# Nanobody design against a Bacillota ferredoxin domain

A proline, its rigid ring set into a helix, is the most distinctive residue of the site considered here. The target is a (2Fe-2S) ferredoxin domain-containing protein from Bacillota, and the binder is a nanobody.

Target sequence: MKIAICTGSKCTFYGSSHIIESLEDLQESMQTMEGIRDDFVLEIELLPCEGHCKGDEKVAPLVYVDGEAVPMATGPMIMERVLNEAMRID

Starting nanobody: QVQLQESGGGLVQAGGSLRLSCAASGSPVSEAIMTWYRQAPGKQREWVATMDKFGYTGYASSVEGRFTLSRDNAKNTVYLQMNSLKPEDTAVYYCNLLRRRRSYWGQGTQVTVSS

Structure prediction before any mutation:
């Protein structure tokens, strides 16, 4: 699972650094957490600003979950996506 | 040493309400990511709700609109207000404290919702 987080100044102002910190804490804690799939891998990528949050649209902070854009992201929103996949049973 | 004590579980009829508490010692809840999980018999542990240290909250879709997290920093406690309870909410509810790349679990509190 790949989480890409925009690090542009507008996204940082609206809290992308909080999202990064929360995901790094989660990533490390999952090594000792019960119920995590053995084959689950979390990749965190930091992206330069690509201008998607310019204009009237409310998009910051922008996060991509396996390539899917998630505008106005919060730590818990992204953590929900991560944990749902990490604990998924098929 | 970090310790978590869940309380407030019990038996309730469908449509009723309960408030769960998670009292922490040894680590401030105001600097932690506080998460509730639940586990029904024969099922895997399921994420329910998270409050981060910045006050942002998130809820599983199955409980959104019915459950509310809150935090009392003076009591070092988080609460899960559970409204409009359904039989499928029946589970042991666990509190998790995540701080400084370590997570800690409570022992759980049983919630049973009868139809």
């Amino acid at each position: 699972m790949k989480i890409a987080i925009c690090t542009g100044s507008k996204c940082t102002f609206y809290g992308s650094s909080h999202i990064i910190e929360s995901l790094e804490d989660l990533q490390e804690s999952m090594q000792t957490m019960e119920g995590i799939r053995d084959d689950f891998v979390l990749e965190i990528e930091l992206l330069p600003c690509e201008g998607h949050c310019k204009g009237d649209e409310k998009v910051a902070p922008l996060v991509y979950v396996d390539g899917e854009a998630v505008p106005m992201a919060t730590g818990p929103m992204i953590m929900e996506r991560v944990l749902n996949e990490a604990m998924r049973i098929d | 040493q970090v310790q978590l004590q869940e309380s407030g579980g019990g038996l309730v009829q469908a449509g009723g309400s309960l408030r769960l508490s998670c009292a922490a010692s040894g680590s401030p809840v105001s600097e932690a990511i506080m998460t509730w999980y639940r586990q029904a018999p024969g099922k895997q542990r399921e994420w329910v709700a998270t409050m981060d240290k910045f006050g942002y909250t998130g809820y599983a879709s199955s409980v959104e609109g019915r459950f509310t997290l809150s935090r009392d920093n003076a009591k070092n406690t988080v609460y899960l207000q559970m409204n409009s309870l359904k039989p499928e909410d029946t589970a042991v509810y666990y509190c998790n404290l995540l701080r400084r790349r370590r997570s800690y679990w409570g022992q759980g509190t049983q919630v049973t919702v009868s139809s």

Every structure and binding outcome here is computed, not measured. Numbering is sequential along each chain and follows no antibody scheme. Changed residues belong to the binder, and the residues they touch belong to the target.

## CDR2 and the neighbouring loops

Round 1 makes F54G+Y56F in CDR2 of the starting design, which has no reliable pose to read contacts from. Predicted affinity falls, and the start remains the running best. The variant cannot be placed either, so contacts offer no explanation.

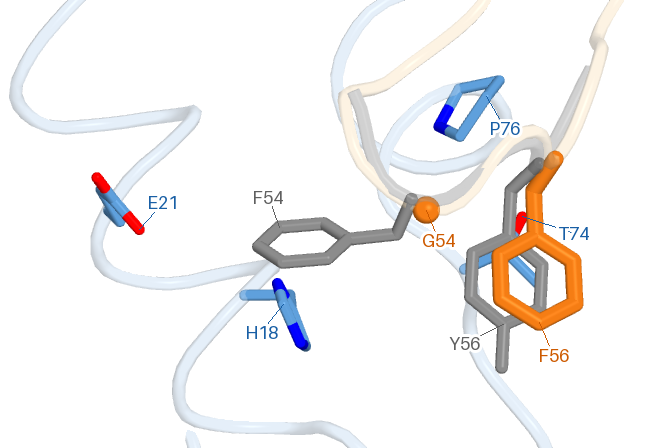
F54G+Y56F near target His18, Glu21 and Pro76, with old side chains gray, new ones orange and target residues blue. Throughout, dashed lines are the polar contacts of just the one model drawn; the discussion ignores those that don't recur across predictions.

Round 2 tries T57W+L98I, in CDR2 and CDR3, again without known prior contacts. According to the prediction, the binder holds the target better, and both changes carry forward. Trp57 grazes Pro76 and Ile98 rests against Asp25. Either could be helping to settle the pose.

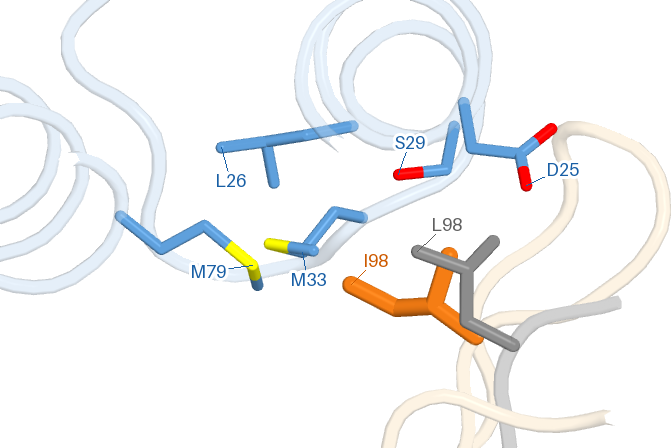
L98I beside target Asp25, Leu26 and Ser29.

Round 3 introduces I33H+D52Q+R101Y. Ile33, in CDR1, packs against Ser22 and Met79, and Asp52 brushes Ser22, Gly75 and Pro76. Arg101 meets Glu28 and hydrogen-bonds through its backbone to Asp25 and Ser29. The variant is predicted to associate far less readily and is dropped. No dependable pose remains to show which change is responsible.

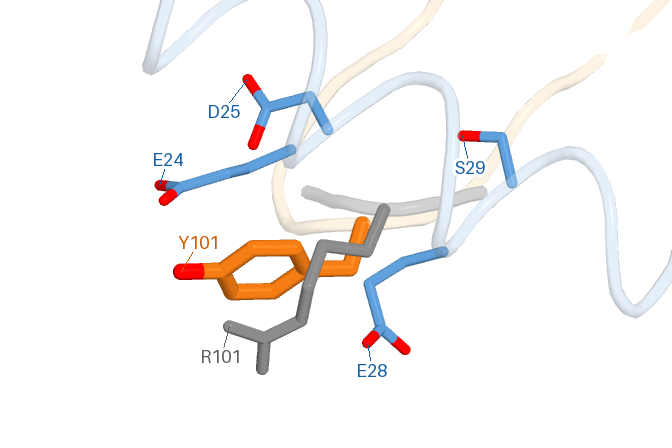
R101Y beside target Glu24, Asp25, Glu28 and Ser29.

## Around target Pro76 and Met33

Round 4 makes Y56D+W57T+R102G. Tyr56 lies against Thr74 and Pro76, Trp57 grazes Pro76, and Arg102 skims Ser29 and Thr32. The combination is a large gain for predicted binding and becomes the running best.

In a shifted pose, Asp56 packs against Pro76, the backbone of the restored Thr57 hydrogen-bonds to Thr74, and Gly102 just reaches Thr32. Binder Asp52 gains a hydrogen bond to Ser22, while binder Ile98 leaves Asp25. Smaller side chains may let the loops seat better.

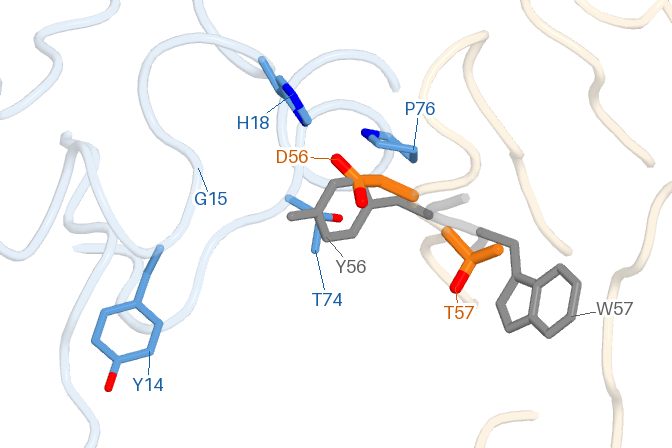
Y56D+W57T near target His18, Thr74 and Pro76.

Round 5 applies I98A+S103A to two CDR3 residues that both lean on Met33. The computed verdict is beneficial, and both alanines are kept. Ala103 stays on Met33, while Ala98 only brushes Ser29. The pose moves, giving up the Thr74 bond but bringing framework Tyr37 onto target Met87 and framework Gln44 onto target Ile89. Alanine may suit the nonpolar methionine better than serine does, though neither change is tested alone.

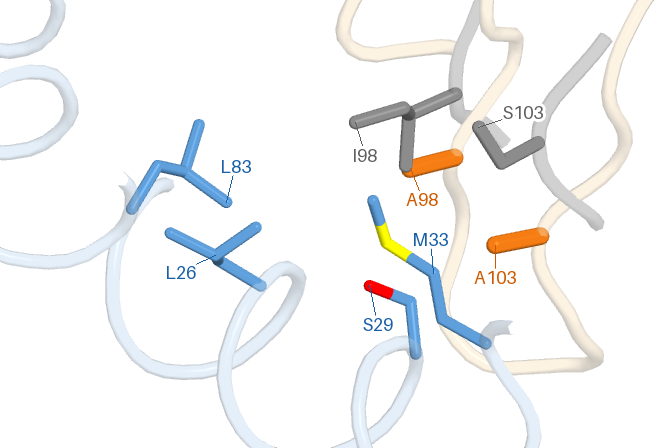
I98A+S103A beside target Leu26, Ser29 and Met33.

## CDR2 between target His18 and Pro76

Round 6 tries D52F+F54S. Asp52 lightly touches Ser22, Gly75, Pro76 and Met79, and Phe54 packs against His18 and Glu21. Much weaker binding is expected, so the pair is discarded. The variant has no reliable placement. Crowding at 52 and loss of the ring at 54 are both plausible causes.

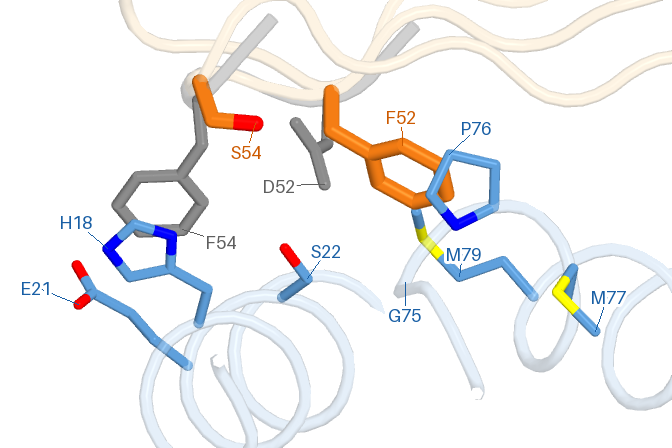
D52F+F54S laid onto the earlier pose, near target His18, Glu21, Ser22 and Pro76.

Round 7 makes T57M+G58M, where both old residues graze Pro76. Predicted affinity drops sharply, and neither change stays. No trustworthy pose emerges, perhaps because the loop cannot fit longer side chains beside the proline.

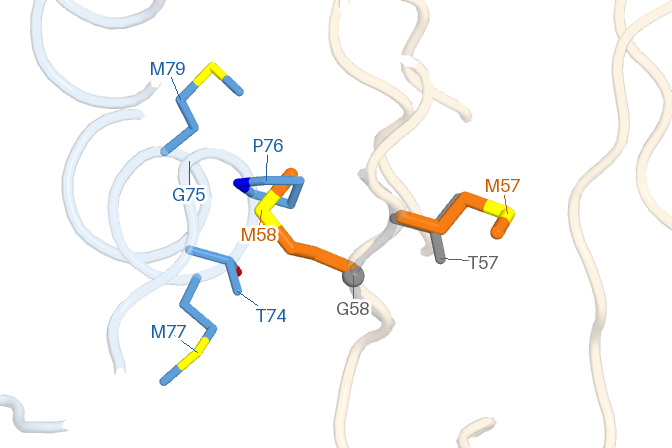
T57M+G58M laid onto the earlier pose, near target Thr74, Pro76 and Met79.

Round 8 introduces F54H+D56L, replacing the ring on His18 and Glu21 and the aspartate on Pro76. The prediction has the binder holding the target far less well, and the running best stands. There are no dependable contacts to interpret, although a more polar ring at 54 or a greasier residue at 56 could be unsuitable.

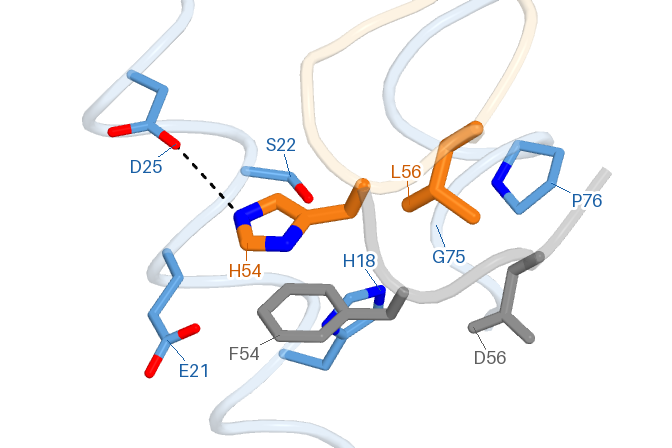
F54H+D56L near target His18, Glu21 and Pro76.

## CDR1, CDR3 and the target's methionines

Round 9 makes I33Y+D56Y. Ile33 now sits on Leu26 and Met79, and Asp56 on Pro76. The modelled variant associates less readily and is set aside. Tyr33 hydrogen-bonds to Asp25 and the Leu26 backbone, and Tyr56 covers Ser22, Gly75 and Pro76. However, the pose shifts, and framework contacts with Glu80 and Met87 disappear. The larger rings seem to gain local contacts at the expense of the overall fit.

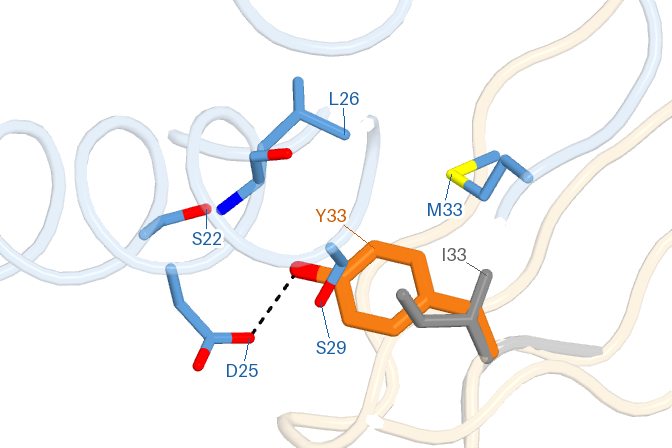
I33Y near target Asp25, Leu26 and Met33, with the old binder laid onto the new pose.

Round 10 restores two starting residues with G102R+A103S. Gly102 skims Ser29 and Thr32, and Ala103 rests on Met33. The pair is a loss for predicted binding and is not kept. Both positions retain their partners, but binder Arg100 loses salt bridges to Glu24 and Asp25. Those bridges also vanish at no apparent cost in other variants, so the contacts leave the cause open.

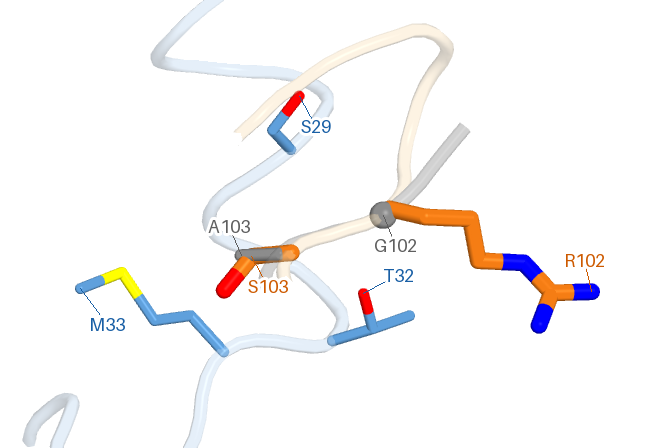
G102R+A103S beside target Ser29, Thr32 and Met33.

Round 11 tries G58Y+G102S, replacing glycines in light contact with Pro76 and with Ser29 and Thr32, respectively. The computed verdict is strongly detrimental, and both glycines stay. Tyr58 spreads over Pro76, Met79, Glu80 and Leu83, while Ser102 grazes Thr32. Binder Ile33 comes away from Leu26 and Met79, suggesting that the tyrosine levers the nanobody out of position.

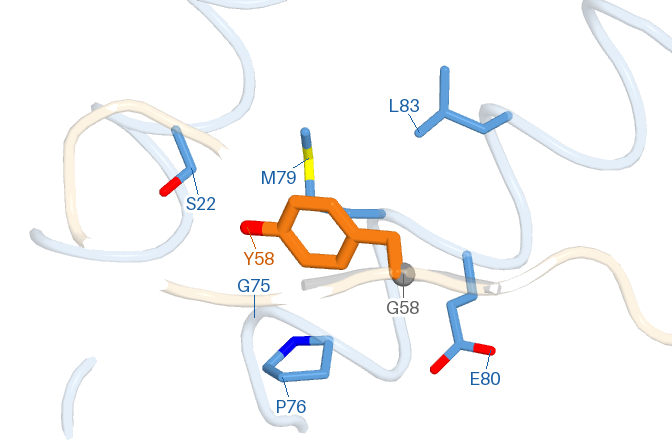
G58Y near target Pro76, Met79, Glu80 and Leu83, with the old binder laid onto the new pose.

## Around target Ser22 and Gly75

Round 12 makes D52L+G102Q. Asp52 brushes Ser22, Gly75, Pro76 and Met79, and Gly102 skims Ser29 and Thr32. Binding is expected to be far weaker, and the variant is dropped. It cannot be placed with confidence. Despite its light contacts, position 52 may need a short, polar side chain.

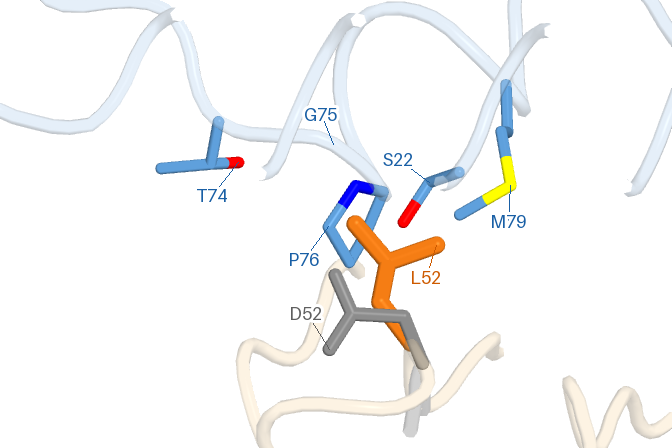
D52L laid onto the earlier pose, near target Ser22, Gly75 and Pro76.

Round 13, D52F+K53S, changes the same aspartate along with Lys53, which forms salt bridges to Glu21 and Asp25. Predicted affinity falls steeply, leaving the running best in place. The nanobody adopts a different pose, with Phe52 on Leu26, Ser29, Met33 and Leu83 and Ser53 lacking a steady partner. The ring may favor this largely nonpolar patch because it fits poorly in the aspartate's place.

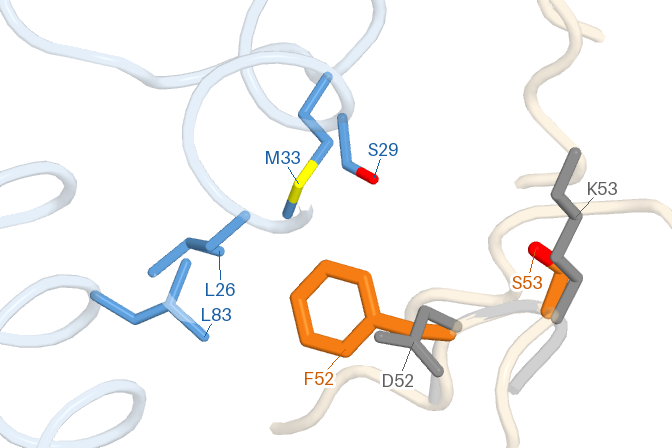
D52F+K53S with target Leu26, Ser29, Met33 and Leu83, the old binder laid onto the new pose.

Round 14 introduces D56W+G58I+N96Y. Asp56 packs against Pro76, Gly58 grazes it, and Asn96 just reaches Met33. According to the prediction, the hold on the target is far worse, and nothing carries forward. Trp56 stretches from His18 to Pro76, Ile58 meets Met79, Glu80 and Leu83, and Tyr96 hydrogen-bonds to Thr32 and the Met33 backbone. Added bulk again seems to displace the binder, taking its Ile33 off Met79 and its Tyr37 off Met87.

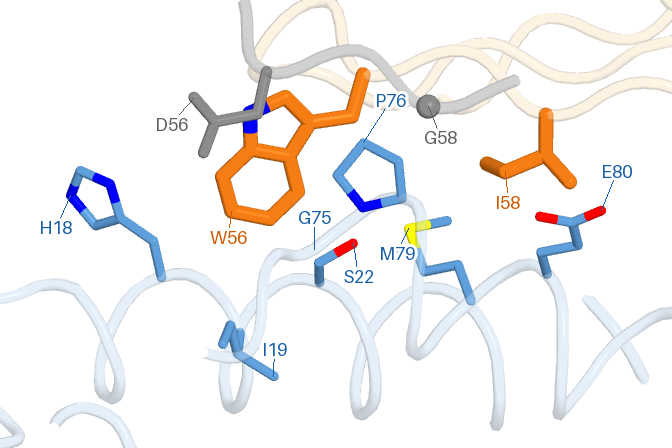
D56W+G58I near target His18, Ser22, Pro76 and Met79.

## The target's acidic helix

Round 15 makes K53N+R100G. Lys53 forms salt bridges with Glu21 and Asp25, and Arg100 with Glu24, Asp25 and Glu28. The variant is predicted to associate about as readily as the running best, which is retained. Asn53 hydrogen-bonds to Asp25, and Gly100 bonds backbone to backbone with Ser29. These bonds may compensate, or the salt bridges may be worth little once the charges have shed their water.

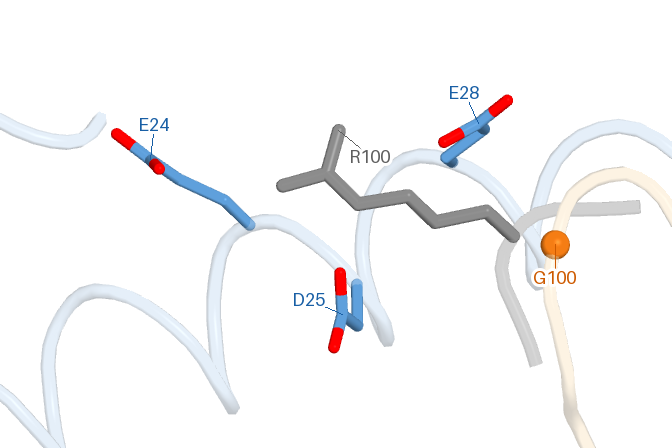
R100G beside target Glu24, Asp25 and Glu28.

Round 16 tries R99L+G102S. Arg99 lightly touches Asp25 and Ser29, and Gly102 skims Ser29 and Thr32. The pair is roughly neutral for modelled binding and is not adopted. Both new residues remain in glancing contact. Binder Arg100 trades its bridges to Glu24 and Asp25 for a backbone bond with Ser29, again suggesting that those charge pairs are replaceable.

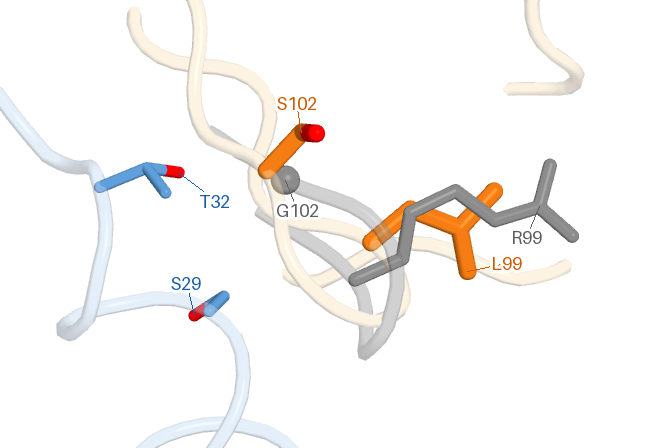
R99L+G102S near target Ser29 and Thr32.

Round 17 makes F54R+D56Y, where Phe54 lies on His18 and Glu21 and Asp56 on Pro76. The computed verdict is strongly detrimental, and the pair is discarded. Arg54 hydrogen-bonds to His18 and forms a salt bridge with Glu21, and Tyr56 covers Ser22, Gly75 and Pro76. The pose shifts, however, and separating binder Ile33 from Met79 and binder Gln44 from Ile89 may outweigh these additions.

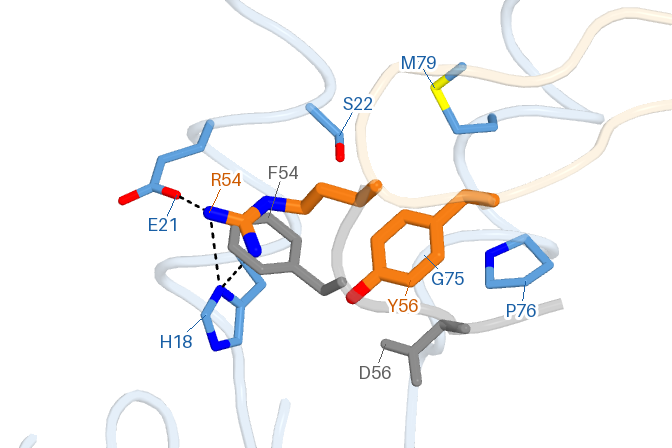
F54R+D56Y near target His18, Glu21, Ser22 and Pro76.

## The whole interface

The best design is the one from round 5, which differs from the start by Y56D+L98A+R102G+S103A. It has a confidently modelled interface and far better predicted binding than the start.

Final nanobody: QVQLQESGGGLVQAGGSLRLSCAASGSPVSEAIMTWYRQAPGKQREWVATMDKFGDTGYASSVEGRFTLSRDNAKNTVYLQMNSLKPEDTAVYYCNLARRRGAYWGQGTQVTVSS

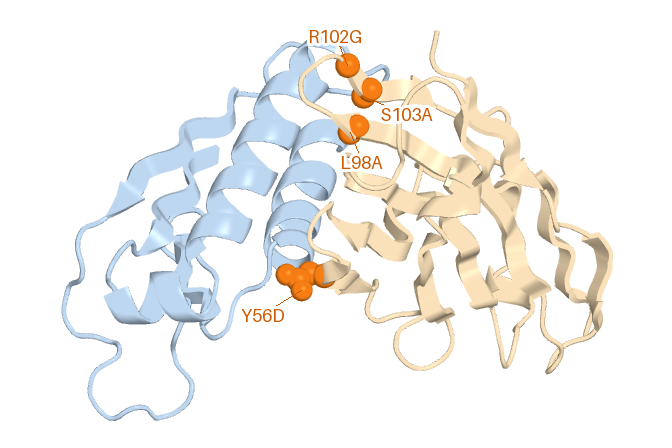
The final complex, with the target pale blue, the binder pale orange and side chains that differ from the start as orange spheres.

The predictions favor compact loops that let the framework reach the target. Framework Tyr37 and Trp105 cover target Met87, Trp105 also meets Met33, Trp47 rests on Glu80, and Gln44 hydrogen-bonds to the Ile89 backbone. None of these framework residues is varied here.

In the binder's loops, the predictions favor aliphatic Ile33 on Leu26 and Met79, aromatic Phe54 on His18 and Glu21, short aspartates at 52 and 56, and glycine at 58 beside Pro76. Small residues at 98, 102 and 103 suit the surface from target Ser29 to Met33. Binder Lys53 and Arg100 complement the acidic helix but appear replaceable. All these preferences are inferred from combined changes.

The main thing to avoid is added bulk at binder positions 33, 52, 56 and 58. Every such variant is predicted to bind worse, even when the new side chain makes more contacts of its own.